Q: What are the target and the starting design, and how do they sit together?

A: The target is a co-chaperone DjlA N-terminal domain-containing protein from Runella, possibly just one domain of it: MEALSPLLYSGLGSIIYALIKFDGRMQSEESLNARLILLDQGPLGVQAVHSFQLCEHYRKSVEEAYHSAMNCFVSHKKELNHEVKQYFIGVMRKIVKSDNRVTRKEVEFLKKFREDLHNI

The starting binder is a 70-residue minibinder: MTREEKREKEIEEIYKALRKLYKEFAKAIKELRKHHPKGSEEGKREYQRLFDEFEKKDKEILKKMERVLQ

This is the structural model for those sequences.
Amino acid sequence: MEALSPLLYSGLGSIIYALIKFDGRMQSEESLNARLILLDQGPLGVQAVHSFQLCEHYRKSVEEAYHSAMNCFVSHKKELNHEVKQYFIGVMRKIVKSDNRVTRKEVEFLKKFREDLHNI
Amino acid sequence: MTREEKREKEIEEIYKALRKLYKEFAKAIKELRKHHPKGSEEGKREYQRLFDEFEKKDKEILKKMERVLQ
């Protein structure tokens, strides 16, 4: 994976916030697990955690955070090739699987995100 | 040391600090759950004390990230 723009990682942080808030799992333990997974993406994962923290700080709605993420992705669509799209979906899948269960809400969120990402 | 190398080093330090903080808080919550079942009043108060301390440290690191990441 080639180095990506930090702003794409900001989008990743926002979309992960939206996922967790949408599923109703926005508690300290779930937020911590998501932050650790984002940090495991390497030093640029700090950018994603920063965006996630800002969403929490401002108490953004699911819709606001989703929109912010899509704006980041659209602004950098040239770097958002198929490989990068699959990478981001993979990170989201890792977060969904991290508590050894997958909910219907999470599946529906991922399905919509994948469709929207491919329509960029 | 170049400006970019110094910035990269600061990002690495923030990365390490965040990982340490998050792992320490996760461990503290795990220990809390051993001694206080969910829903107990003493458990709720202790969780709030842990969370308040975590939030303070988290916000300090967020300030550092804002300066480093622009």
């Amino acid at each position: 994976m080639e180095a990506l723009s930090p702003l794409l990682y900001s989008g990743l942080g926002s979309i992960i916030y939206a996922l967790i808030k949408f599923d109703g799992r926005m508690q300290s333990e779930e937020s911590l697990n998501a932050r650790l997974i984002l940090l495991d993406q390497g030093p640029l994962g700090v950018q994603a955690v920063h965006s996630f923290q800002l969403c929490e700080h401002y108490r953004k709605s699911v819709e606001e955070a989703y929109h912010s993420a899509m704006n980041c992705f659209v602004s950098h669509k040239k770097e958002l090739n198929h490989e990068v799209k699959q990478y981001f979906i993979g990170v989201m899948r890792k977060i969904v699987k991290s508590d050894n269960r997958v909910t219907r809400k999470e599946v529906e969120f991922l399905k919509k995100f994948r469709e929207d990402l491919h329509n960029i | 040391m170049t400006r970019e190398e110094k910035r990269e080093k600061e990002i690495e330090e923030i990365y390490k600090a965040l990982r340490k903080l998050y792992k320490e808080f996760a461990k503290a919550i795990k220990e809390l759950r051993k001694h206080h079942p969910k829903g107990s009043e003493e458990g709720k108060r202790e969780y709030q004390r842990l969370f308040d301390e975590f939030e303070k440290k988290d916000k300090e690191i967020l300030k550092k990230m804002e300066r480093v990441l622009q």

All structures and binding outcomes here are computed, and none has been measured. Two binder helices lie against a mostly helical site. From the first, Y15, L18 and Y22 meet target L39, and R19 forms a salt bridge with target D40. From the second, D58 pairs with target R35, while L62, M65, E66 and L69 gather around target H50.

Q: What happens when the binder takes L18E and D58Y?

A: Predicted affinity is far lower, and the starting design remains the working design. L18 had touched target L39, and D58 had bonded to target R35 and Q53. The mutant has no reliable pose, so its contacts cannot be read. A charge beside a leucine and a bulky ring in a polar spot are both plausible costs.

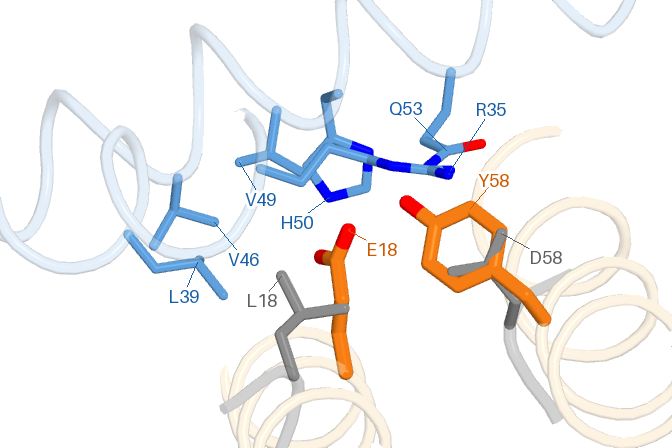
L18E and D58Y near target R35, L39 and Q53, with old side chains gray, new ones orange and target residues blue. Dashes in these pictures mark polar contacts in a single prediction; only those that persist from model to model count as bonds in the text.

Q: And M65D with E66Q?

A: The modelled interface deteriorates, so both are dropped. M65 had rested against target V46 and H50, and E66 against H50; neither replacement keeps a stable contact. A short, charged aspartate is probably a poor cover for valine, though the two effects cannot be separated.

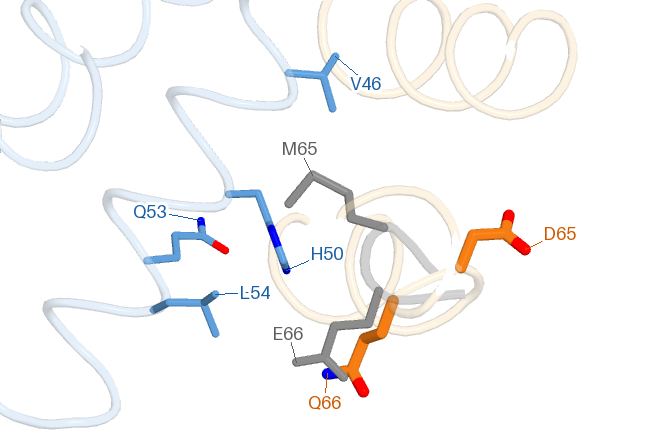
M65D and E66Q beside target V46 and H50.

Q: What does Y22F do?

A: Predicted affinity is about the same, and tyrosine stays. Removing the hydroxyl costs hydrogen bonds to target R35 and Q53, and the L39 contact goes too. The ring still lies against target L32, R35, L36 and V49, suggesting that it matters more than the hydroxyl.

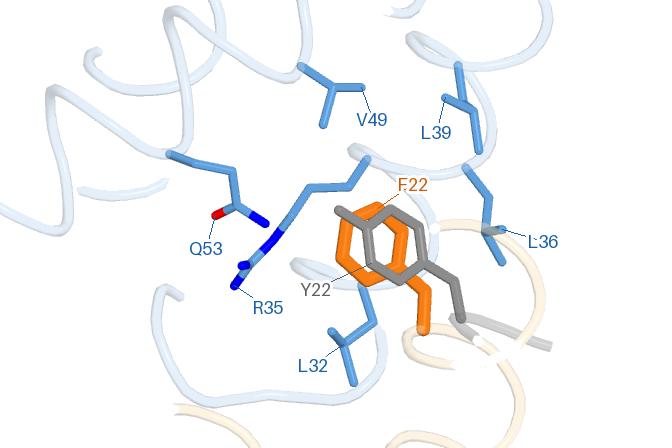
Y22F among target L32, R35, L36 and Q53.

Q: How does E66T fare?

A: This mutant is predicted to bind more tightly and becomes the working design. Glutamate simply leaned on target H50, whereas threonine hydrogen-bonds to it. Binder L62 also trades target H50 for H57. A short side chain with a hydroxyl seems well placed to meet the histidine ring.

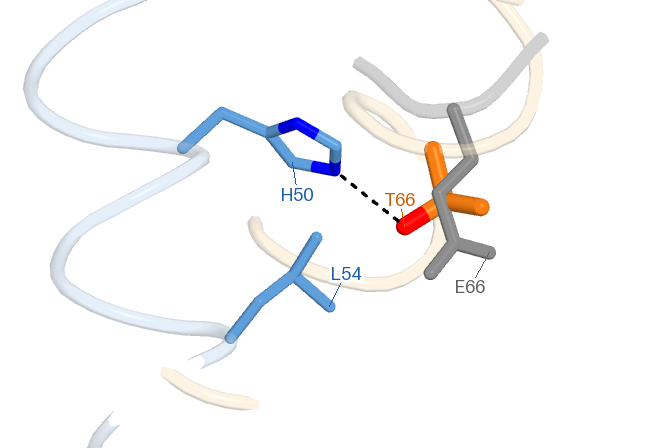
E66T with target H50 and L54.

Q: What about K30R?

A: The modelled interface is essentially unchanged, and lysine stays. Neither side chain holds a lasting contact with the target here, and the swap preserves the positive charge.

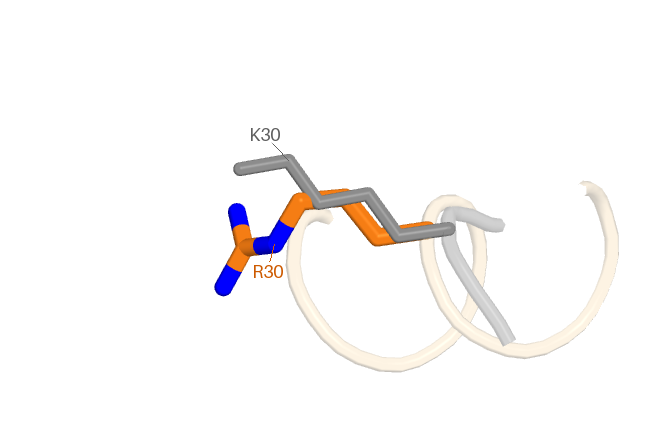
K30R, with no target residue close enough to draw.

Q: What comes of D58N?

A: Predicted affinity is higher, and N58 joins the working design. Aspartate had a salt bridge with target R35 but also sat near the negative target E56. Asparagine gives up the bridge and keeps the hydrogen bond to target Q53. Relief of repulsion may outweigh the lost pairing, and binder I11 and Y15 also gain contact with target P43.

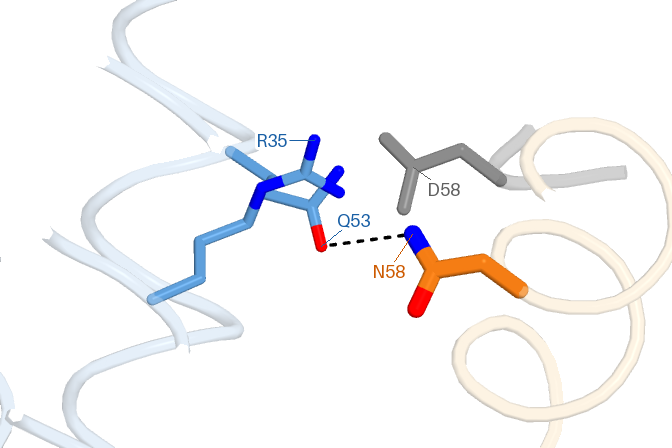
D58N beside target R35 and Q53.

Q: And F54D?

A: Predicted affinity holds roughly level, so the binder keeps F54. Its ring had touched target L32, while aspartate forms a salt bridge with target R35. The hydrophobic contact and the charge pair may be worth about the same, although contacts shift elsewhere too.

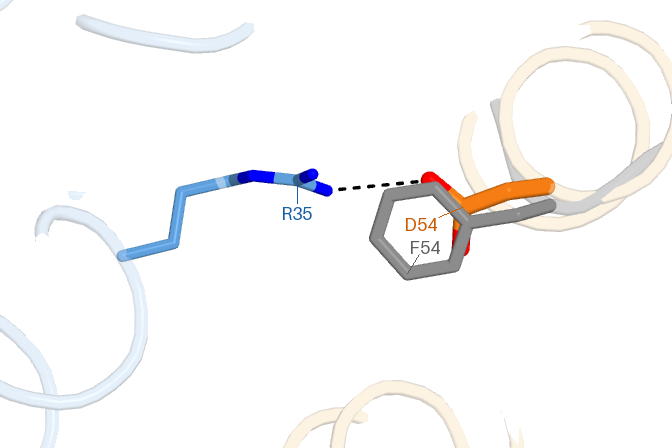
F54D near target R35, with the old binder laid onto the new pose.

Q: What happens with R19Y and L69H?

A: The pair is predicted to bind more weakly and is set aside. R19 had a salt bridge with target D40 and a hydrogen bond to the backbone of target L39. Tyrosine touches both residues and hydrogen-bonds to D40, but offers no positive charge. Histidine at 69 only grazes target Q47, where leucine had rested. Either loss could be responsible.

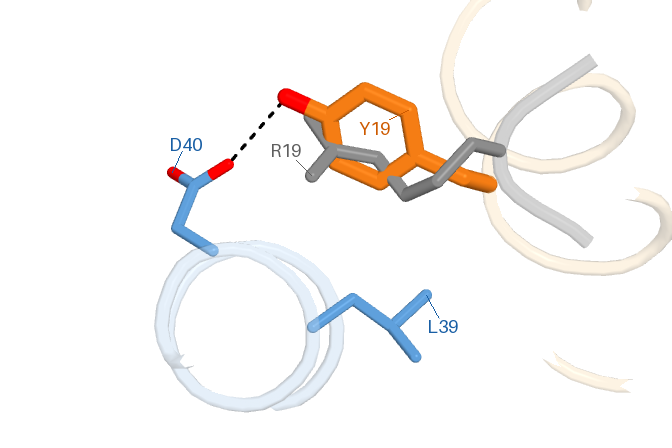
R19Y with target L39 and D40.

Q: How does Y22F behave now that T66 and N58 are in place?

A: There is no appreciable change in predicted affinity, and it is not adopted. Phenylalanine loses the hydrogen bond to target R35, keeps the ring's contacts with L32, R35, L36 and L39, and adds target V49. Again the hydroxyl looks dispensable.

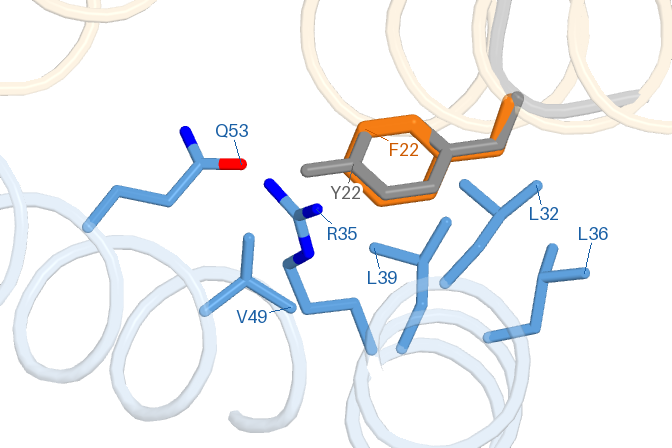
Y22F near target L32, R35, L39 and V49, with the old binder laid onto the new pose.

Q: And Y22F together with L62F?

A: The modelled interface improves, and both are carried forward. F22 makes the same contacts as it did alone. L62 had reached target H50 and Q53, and the larger F62 extends to L54 and H57 as well. Since Y22F alone was neutral on this same design, the gain probably comes from L62F, whose broad ring suits a surface of histidines and leucine.

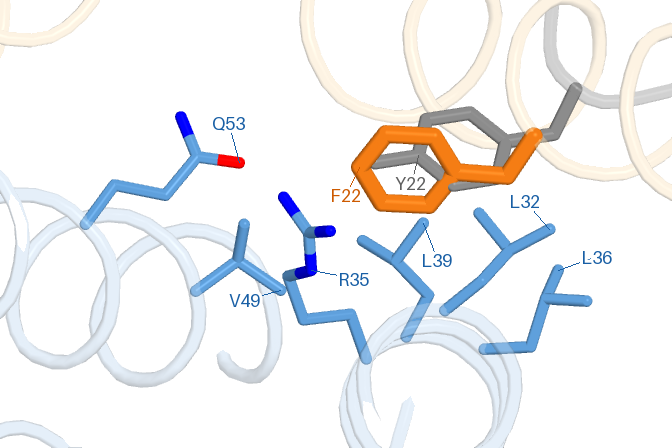
Y22F among target L32, R35, L36, L39 and V49.

Q: What does N58S do?

A: Predicted affinity falls sharply, so N58 stays. Asparagine hydrogen-bonded to target Q53, which serine hardly reaches. The smaller side chain may fill this polar spot less well, though one lost bond is a thin explanation for so large a drop.

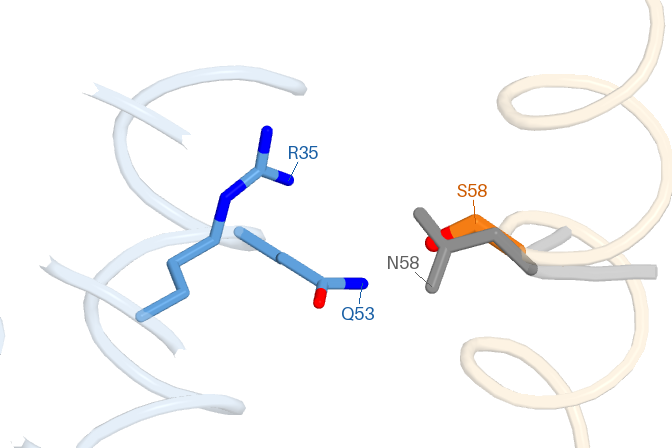
N58S beside target R35 and Q53.

Q: What about A26I with K30R?

A: The modelled interface is neither better nor worse, and neither is kept. Alanine only brushed target L32 and L36, whereas isoleucine settles against target E29 and L32. R30, unlike the lysine, forms a salt bridge with E29. Binder I29 loses its own contact with E29, which may offset these additions.

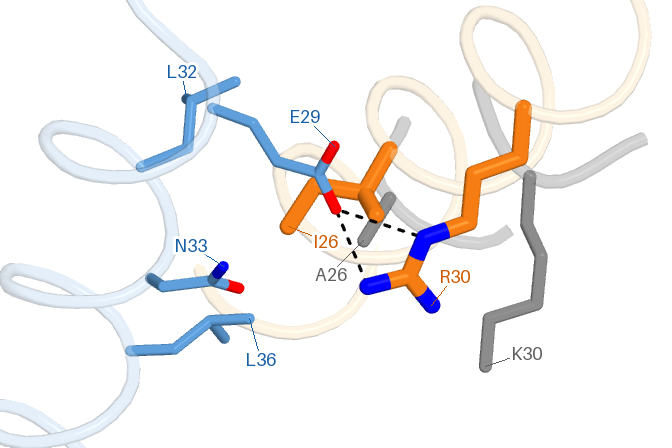
A26I and K30R near target E29, L32 and L36.

Q: How do L18E and L69R fare?

A: This mutant is predicted to bind much more weakly, and both leucines stay. E18 still touches target L39 and adds a hydrogen bond to target Q53, but brings a charge to a hydrophobic patch. R69 hydrogen-bonds to target Q47 while losing leucine's contact with H50. Both mutants containing L18E fare very badly, which casts suspicion on it without isolating it.

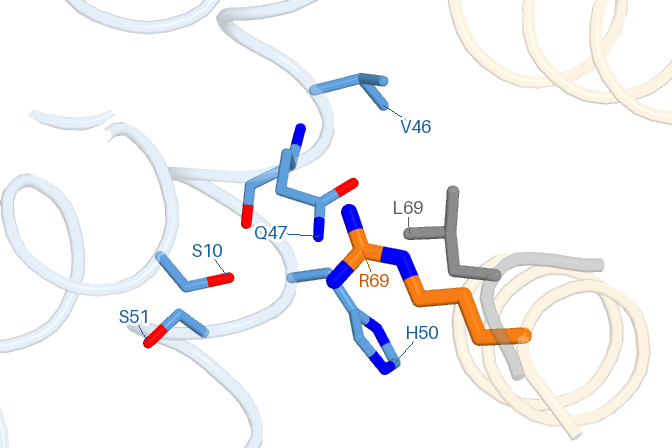
L69R near target V46, Q47 and H50.

Q: And Y15D with A26I?

A: Predicted affinity rises, and both enter the working design. Y15 had covered target L39, G42, P43 and V46, while aspartate makes only glancing contact with L39 and V46. I26 rests more fully on target L32 than alanine did. Binder R19 gains contact with target L36 and a hydrogen bond to the L39 backbone, but N58 loses its bond to target Q53. These mixed changes do not clearly explain the gain or assign it to either mutation.

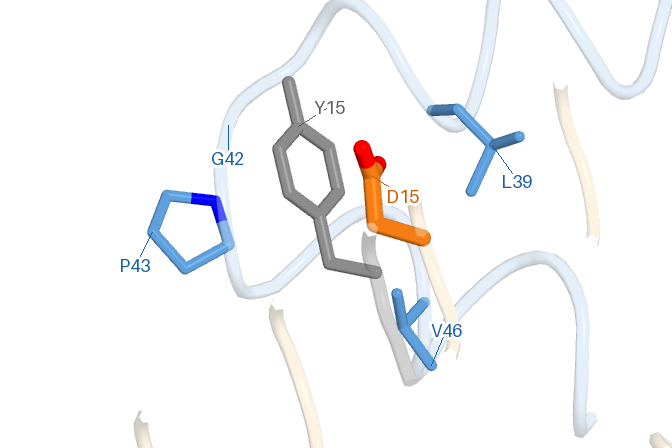
Y15D near target L39, G42, P43 and V46.

Q: What happens with N58S and M65R?

A: The modelled interface deteriorates greatly, and the pair is discarded. S58 hydrogen-bonds to target Q53, which N58 now only skims, so that bond alone cannot explain the preference for asparagine. R65 keeps methionine's contact with target V46 and bonds to the backbone of target P43, but leaves H50. N58S was very costly alone, so the arginine's share is uncertain.

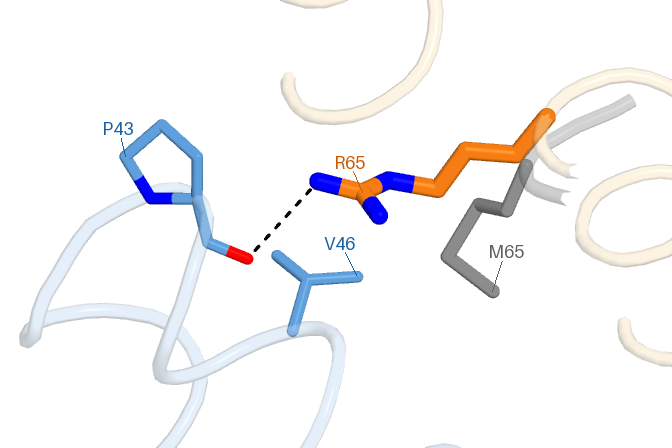
M65R near target P43 and V46, with the old binder laid onto the new pose.

Q: What about R19N and K23I?

A: Predicted affinity is lower, and the working design stands. Asparagine scarcely reaches target L36 and L39, and loses arginine's backbone hydrogen bond and its salt bridge with target D40. I23 touches target L36 just as lysine did. Position 19 is therefore the likelier cause, with length and positive charge both gone.

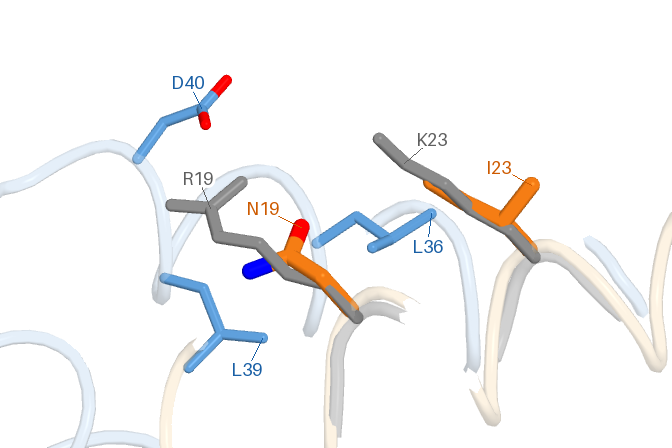
R19N and K23I with target L36, L39 and D40.

Q: And K16R with F25Q?

A: The mutant is predicted to bind more tightly, and both are kept. Position 16 has no persistent target contact with either residue, and Q25 lies against target L32 as phenylalanine did. Elsewhere, binder I26 and K30 engage target E29, the latter through a salt bridge, and N58 regains its hydrogen bond to target Q53. The helices may seat better, but neither mutation can take the credit alone.

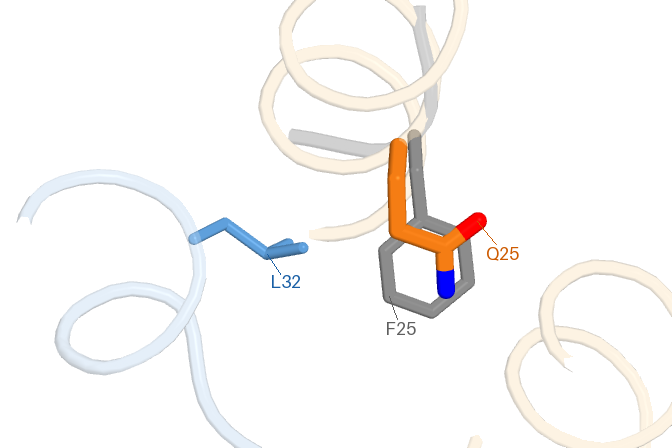
F25Q beside target L32.

Q: Which design is best overall?

A: The one just reached, carrying Y15D, K16R, Y22F, F25Q, A26I, D58N, L62F and E66T. Its predicted affinity is far higher than at the start, and its interface is modelled with confidence. Its sequence is: MTREEKREKEIEEIDRALRKLFKEQIKAIKELRKHHPKGSEEGKREYQRLFDEFEKKNKEIFKKMTRVLQ

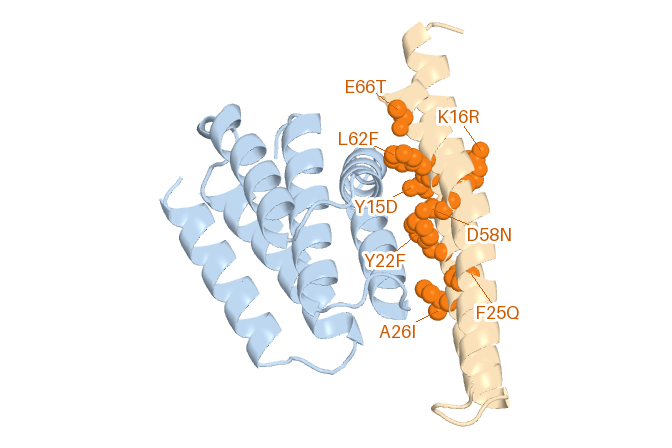
The whole final complex, with the target pale blue, the binder pale orange and side chains that differ from the start as orange spheres.

Q: What does this target want from a binder?

A: The predictions favor hydrophobic cover along target L32, L36 and L39, supplied by binder L18, I26 and an aromatic ring at 22, with or without a hydroxyl. They favor a long, positive side chain at 19 to reach target D40. Around target H50, they favor phenylalanine at 62, threonine at 66, and the hydrophobic M65 and L69, which also cover target V46. At 58, near target Q53 and E56, neutral asparagine does better than aspartate or serine. Binder positions 15, 25 and 54 can do without their aromatic rings.

The clearest thing to avoid is serine at 58. Charges at 18 or 65, the loss of R19, and histidine or arginine at 69 also look unfavorable, though that evidence comes only from paired mutations. An added hydrogen bond or salt bridge does not by itself promise higher predicted affinity.